# Mutations at a nanobody–thioredoxin interface

Target, thioredoxin from Gemella: MREITDKEFFELSKTDSVKVFDFWAPWCGPCRMLAPVLEEVAGEFSNIEFYKVNVDENQEAAGEFGIMSIPTLLIMKNGEVLEEKTGYQPKEALVELLSKF

Starting nanobody, numbered sequentially along the chain: QVQLQESGGGLVQAGGSLRLSCAASERTSSISNMGWFRQGPGKEREFAAAIILSDGFTYYADSVKGRFTISRDNDKNTVYLQMNSLKPDDTAVYYCAAIVITSVDSNGGLKFKTYWGQGTQVTVSS

Co-folded model of the target and the binder:
């Protein structure tokens, strides 16, 4: 999954396709548990783009969207948040969630 | 609820060493990882070092790599931070943190909470 900056996040989140943004940090054990699950899920949704935002290096997006815990997934389209999920989710739960889009 | 007990802070001259320790009250596998954050005068709290308890992977902030080493006691929920080659810029309150699994839902989803110690002051004189 491509790692992006705050600037890229603010530009990509405004586009017309469904995007998933994983707010994470390298020191976060639960974030490391979620990463391989997201890679598998990304392979099942060609219409959805997946990105990572390292909150230690990029603090503006997390602040703007009130991200107070990691991992947090933001699902966005056209500048609007469609869903927000905190914590770890297994593959089947994420596939079910993303199938709505 | 997890309680974290920090010790080992103090005053040291530049180039010196200190060893911090942090004991977690809970001995269960519910602790995902432990680590150290620090807050210098007039600065935001920043990450310093972490260890993943399941496999022993370690992570360090660039500012401390090669100087700090995080480790754990094999049989206890205790972590250590060995701080070598200390600089005045390392002056901070050092906080132990633990990320703990707080719930598991029927679909296998996990929720987490971060617990913080009270902090221990490290002062590095020039």

All structures and mutational effects were obtained by computation rather than by experiment.

## p.Ser30Asp/p.Gly109Ala/p.Phe112Tyr

This triple mutation greatly reduced predicted binding relative to the starting nanobody, the first template. In CDR3, Phe112 had rested against target Pro30, Gly87 and Tyr88, whereas Gly109 only grazed the target and Ser30 in CDR1 made no lasting contact. An added hydroxyl may suit that nonpolar patch poorly, but the variant could not be placed reliably and the cause was not isolated.

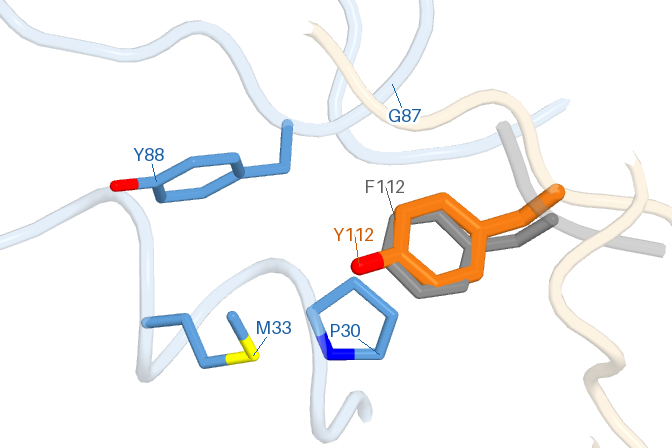
The p.Phe112Tyr site, with the old side chain gray, the new one orange, and target Pro30, Met33, Gly87 and Tyr88 blue. Each close-up shows one of several predicted models, with close polar atoms joined by dashes; a bond that most other predictions lack is treated as absent in the text.

## p.Asp105Gly

Removing this CDR3 side chain was predicted to be deleterious. Asp105 had merely brushed target Gln89; glycine made no persistent contact, and the nanobody shifted. So marginal a contact hardly explained the loss, which may instead have reflected a more flexible loop.

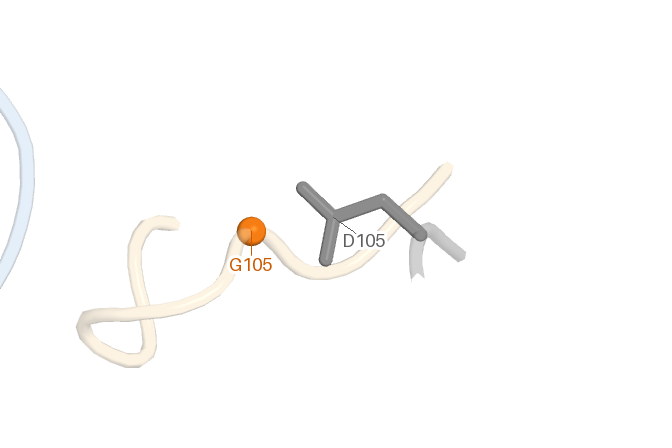
The p.Asp105Gly site, with the template superimposed on the new pose.

## p.Ser32Trp

With tryptophan at this CDR1 position, predicted affinity was lower. Ser32 had lain against target Pro30, whereas Trp32 leaned on target Trp27 and hydrogen-bonded to its backbone. The indole was perhaps too large for the original site, and its new contacts evidently did not compensate.

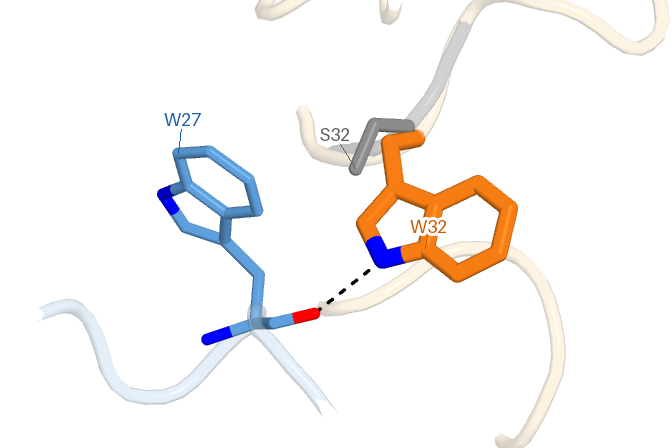
The p.Ser32Trp site beside target Trp27, with the template overlaid on the new pose.

## p.Asn33Asp/p.Gly109Ala/p.Lys111Pro

The calculation strongly disfavored this combination and yielded no dependable complex. Asn33 in CDR1 had hydrogen-bonded to the backbone of target Trp27 and Gly29, and Lys111 in CDR3 to target Thr86. Aspartate lacks asparagine's side-chain donor, and proline has no donor at all, so either could have broken these bonds, although their effects were not separated from that of Ala109.

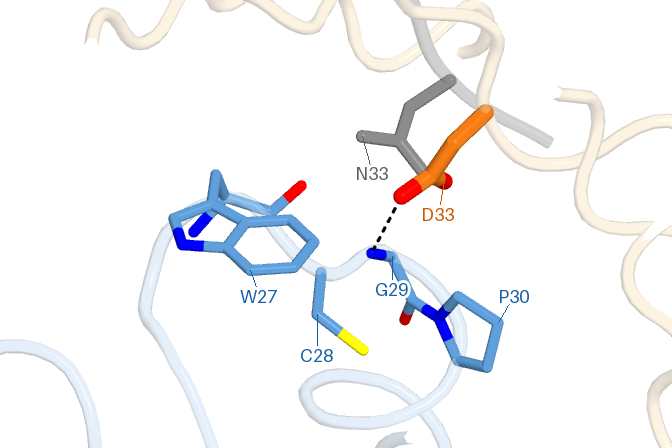
The p.Asn33Asp site with target Trp27, Cys28, Gly29 and Pro30.

## p.Phe57Leu

This CDR2 variant was predicted to bind much more weakly. Phe57 had made only glancing contact with target Arg32, yet leucine left the binding mode uncertain. The contacts did not account for so large an effect; possibly the flat ring supported the shape of the loop.

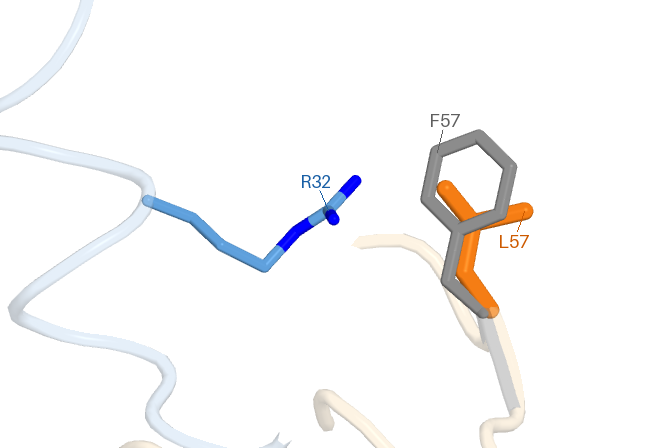
The p.Phe57Leu variant laid onto the template's pose near target Arg32.

## p.Ala50Met/p.Phe57Asn/p.Gly109Tyr

Predicted binding fell sharply with these mutations, and no credible arrangement emerged. Ala50 in CDR2 had sat against target Trp27, while Gly109 skimmed target Tyr88, Gln89 and Pro90. Enlarging either might have caused crowding, though losing the Phe57 ring could have been sufficient.

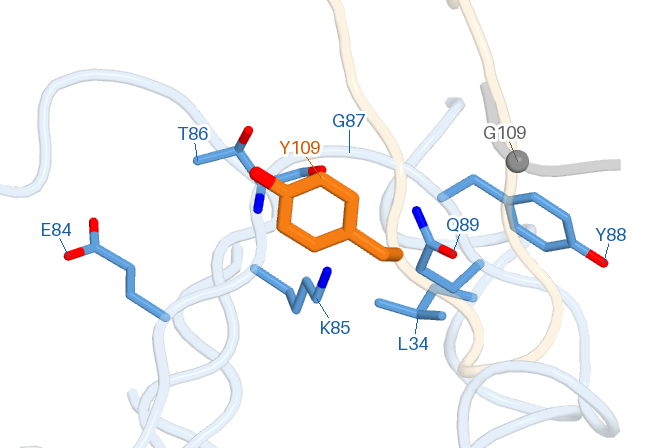
The p.Gly109Tyr site laid onto the template's pose, with target Leu34 and Glu84 through Gln89.

## p.Ser32Leu

Leucine in place of Ser32 was predicted to be neutral and was not retained. It met target Pro30 as serine had, with a shift of the nanobody. The site apparently accommodated an aliphatic side chain of this size without benefiting from it.

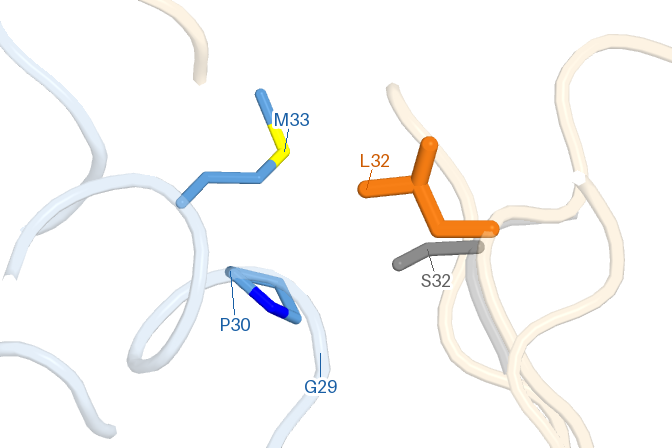
The p.Ser32Leu site facing target Gly29, Pro30 and Met33.

## p.Leu110Ile

This exchange of isomers in CDR3 lowered predicted affinity. Leu110 had packed against target Tyr88 and shared a main-chain hydrogen bond with it. Ile110 instead bonded to the backbone of target Ile70 and touched target Trp27, Cys28 and Pro30, while nanobody Phe112 reached target Val55. Branching closer to the backbone may have promoted this less favorable arrangement.

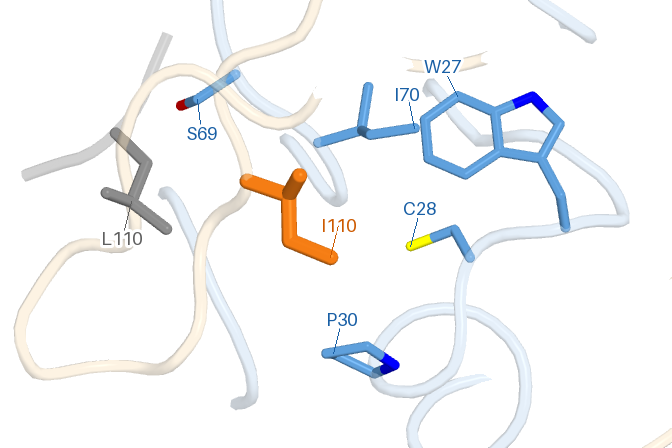
The p.Leu110Ile site with target Trp27, Cys28, Pro30, Ser69 and Ile70, the template overlaid on the new pose.

## p.Asp105Tyr

Tyrosine at this position was disfavored by the calculation. The faint contact with target Gln89 gave way to packing against target Ser69. Nanobody Asn107 gained a hydrogen bond to the backbone of target Thr86, and nanobody Lys111 and Phe112 met target Met68 and Val55, respectively. CDR3 seemed to have been repositioned, making new contacts without net benefit.

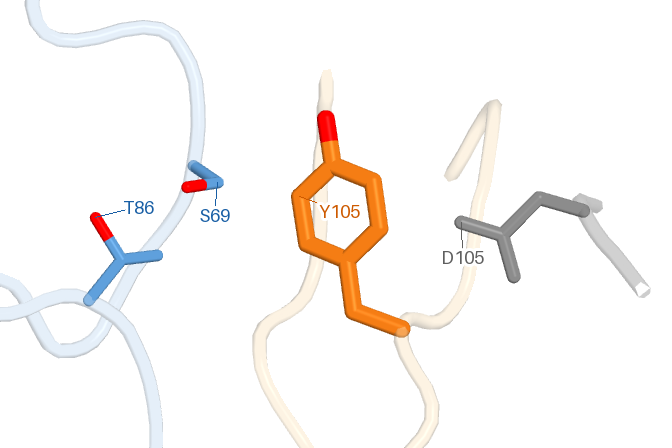
The p.Asp105Tyr site near target Ser69 and Thr86, with the template superimposed on the new pose.

## p.Ser32Asp/p.Leu110Ala/p.Lys113Ser

Together these mutations were predicted to be highly deleterious, leaving no well-defined complex. Lys113 had lacked a stable target partner, so the likelier causes were a charge introduced beside target Pro30 and the removal of leucine's hydrophobic surface from target Tyr88.

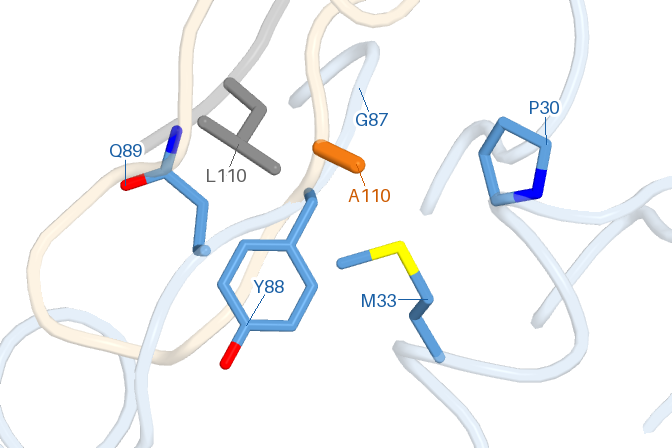
The p.Leu110Ala site laid onto the template's pose, with target Pro30, Met33, Gly87, Tyr88 and Gln89.

## p.Tyr59Val

Predicted binding was improved by this CDR2 mutation, and the variant became the template. Valine preserved tyrosine's contact with target Pro26 while the nanobody shifted. The partner was unchanged, but a compact hydrophobic side chain may have let the surrounding surfaces settle together better.

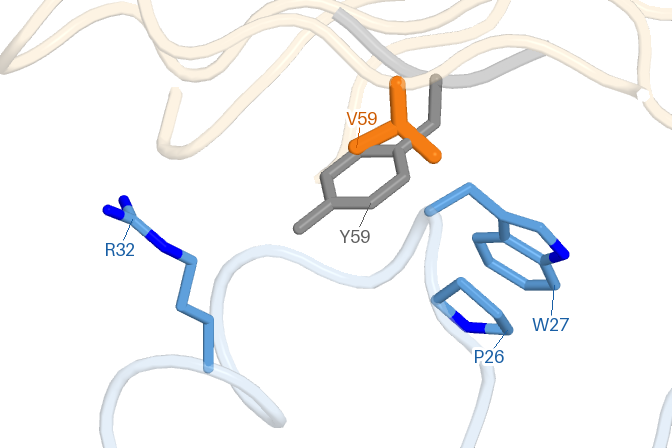
The p.Tyr59Val site with target Pro26, Trp27 and Arg32.

## p.Asp55Glu/p.Ile99Val/p.Gly109Ala

Against the new template, these conservative mutations gave far lower predicted affinity and no trustworthy placement. Asp55 in CDR2 had formed a salt bridge with target Arg32, and Ile99 in CDR3 had spanned target Trp27 and Pro30. A single carbon added or removed might have spoiled either fit. Alternatively, Ala109 may have restricted a backbone conformation open to glycine.

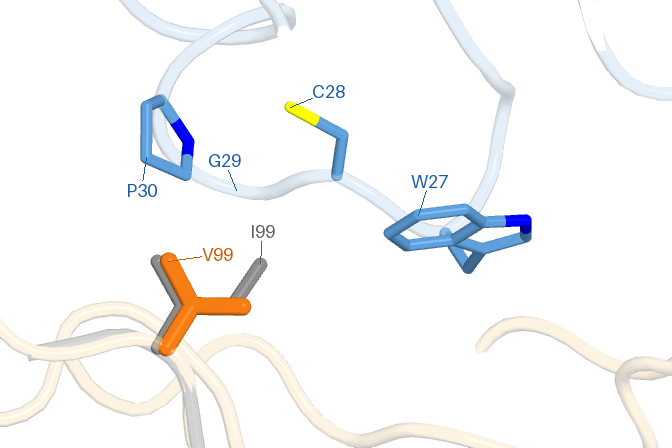
The p.Ile99Val site laid onto the template's pose beside target Trp27 through Pro30.

## p.Ser32Asp

On its own, this mutation markedly reduced predicted binding. Asp32 touched target Gly29 as well as Pro30, but neighboring nanobody Asn33 lost its hydrogen bond to the Gly29 backbone. Shielding a carboxylate from water against this uncharged surface probably added to the cost.

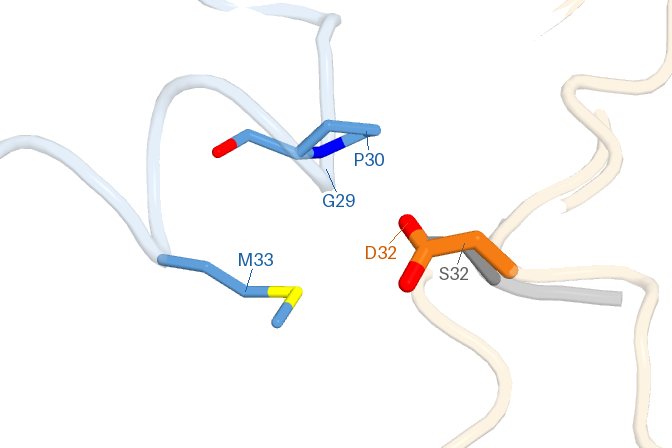
The p.Ser32Asp site with target Gly29, Pro30 and Met33.

## p.Ser32Leu/p.Asn33His/p.Lys111Thr

This variant was predicted to bind far more weakly. Leu32 reached target Pro30 and Met33, but His33 kept only the hydrogen bond to target Gly29, losing that to Trp27, and Thr111 let go of target Thr86. Nanobody Ala50 and Ile99 also parted from Trp27. Since Leu32 had been neutral in the earlier template, the other two mutations were the stronger suspects.

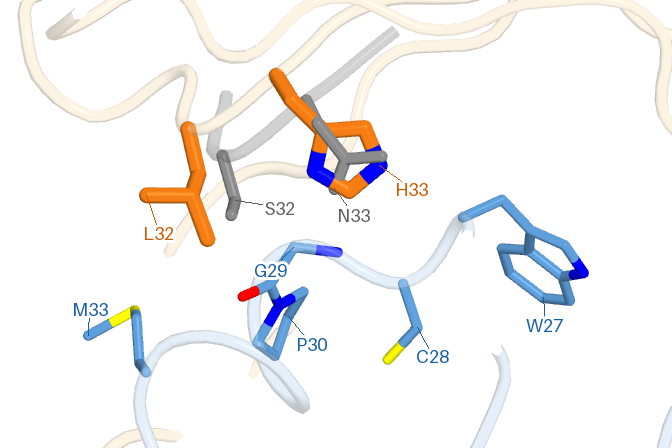
The p.Ser32Leu/p.Asn33His sites with target Trp27 through Pro30 and Met33.

## p.Asn33Tyr/p.Leu110Tyr/p.Phe112Val

These mutations were heavily disfavored by the calculation, which found no convincing binding mode. They removed the amide that had bonded to the target backbone, enlarged the residue against target Tyr88, and shrank the one bridging target Pro30 and Tyr88. Any of these changes could have disrupted the fit.

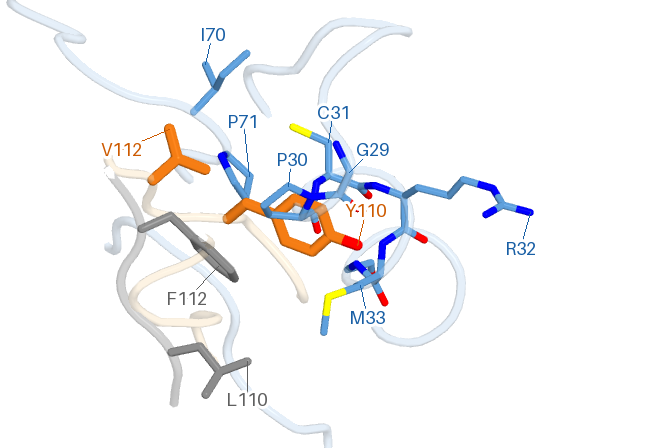
The p.Leu110Tyr/p.Phe112Val sites laid onto the template's pose, with target Gly29 through Leu34, Ile70 and Pro71.

## p.Phe112Leu

Predicted affinity was much lower with leucine here. Phenylalanine had covered target Pro30, Gly87 and Tyr88, whereas leucine reached only Pro30. The nanobody moved, and its Lys111 lost a hydrogen bond to target Thr86. Hydrophobicity alone appeared insufficient, as the ring's breadth probably served to bridge the two target segments.

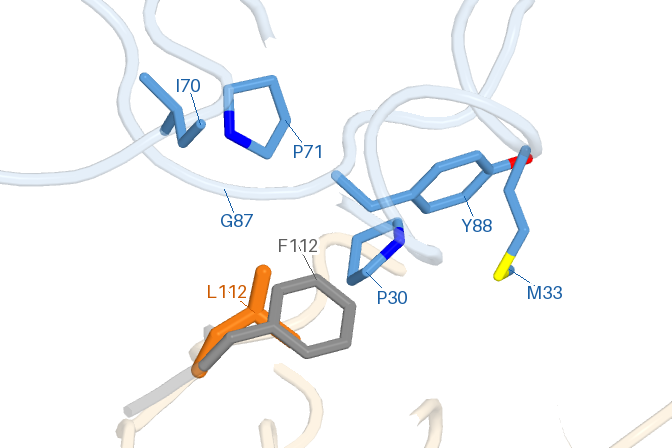
The p.Phe112Leu site among target Pro30, Met33, Ile70, Pro71, Gly87 and Tyr88.

## p.Ser32Val/p.Phe57Tyr/p.Asp105Ser

This variant was predicted to bind more tightly and became the template. Val32 extended serine's contact with target Pro30 to Gly29, plausibly a good match of small nonpolar surfaces. Tyr57 lay against target Arg32, as Phe57 had in the preceding template, preserving an aromatic ring beside the cation. Ser105 gave up the marginal contact with target Gln89. No mutation could be credited individually.

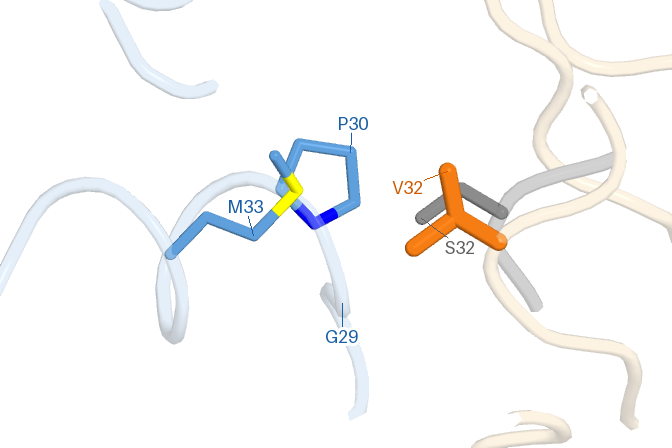
The p.Ser32Val site with target Gly29, Pro30 and Met33.

## p.Val32Asp

Replacing valine with aspartate was predicted to be severely deleterious. The residue's contacts with target Gly29 and Pro30 disappeared, and the nanobody adopted a different binding mode. This again suggested that the patch tolerated a negative charge poorly.

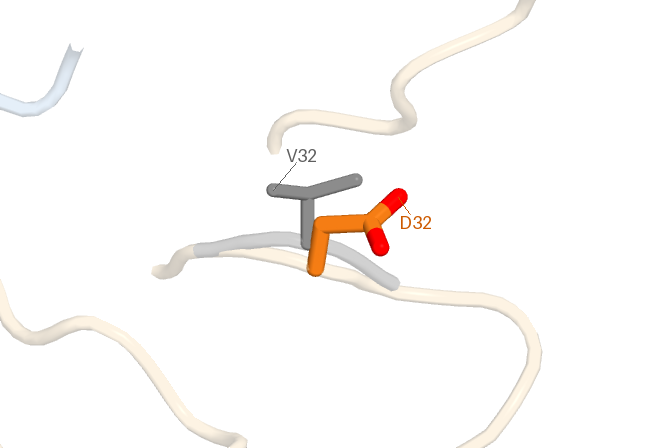
The p.Val32Asp site, with the template overlaid on the new pose.

## The design carrying p.Ser32Val/p.Phe57Tyr/p.Tyr59Val/p.Asp105Ser

The best design overall combined these four mutations. Its interface was modelled with confidence, and its predicted affinity was far higher than that of the starting nanobody.

Its sequence: QVQLQESGGGLVQAGGSLRLSCAASERTSSIVNMGWFRQGPGKEREFAAAIILSDGYTVYADSVKGRFTISRDNDKNTVYLQMNSLKPDDTAVYYCAAIVITSVSSNGGLKFKTYWGQGTQVTVSS

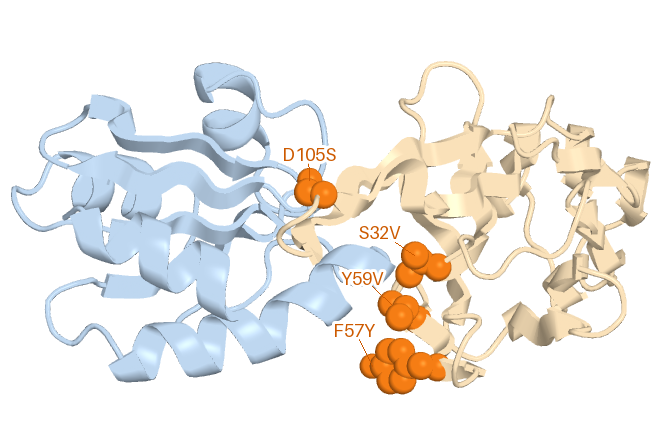
The whole complex, with thioredoxin pale blue, the nanobody pale orange, and side chains that differ from the start as orange spheres.

The predictions favored a binder that surrounded target Trp27 and Pro30 with closely fitting nonpolar groups. Nanobody Ala50, Ile99 and framework Phe37 and Phe47 gathered around Trp27, while the amide of nanobody Asn33 held the adjacent target backbone. In CDR3, leucine was preferred at 110, where it paired with the main chain of target Tyr88, and phenylalanine at 112, where it joined that segment to Pro30. Around this core, the calculations favored a modest, uncharged side chain at nanobody position 32, an aromatic ring at 57 facing target Arg32, and a compact valine at 59 against target Pro26.

The clearest things to avoid in the nanobody were aspartate or tryptophan at 32, loss of the ring at 57 or 112, isoleucine at 110, and glycine or tyrosine at 105. Mutations of its Asn33, Gly109 and Lys111 were always disfavored, but occurred only in combinations. New contacts generally brought no predicted gain when they displaced the established packing and backbone hydrogen bonds.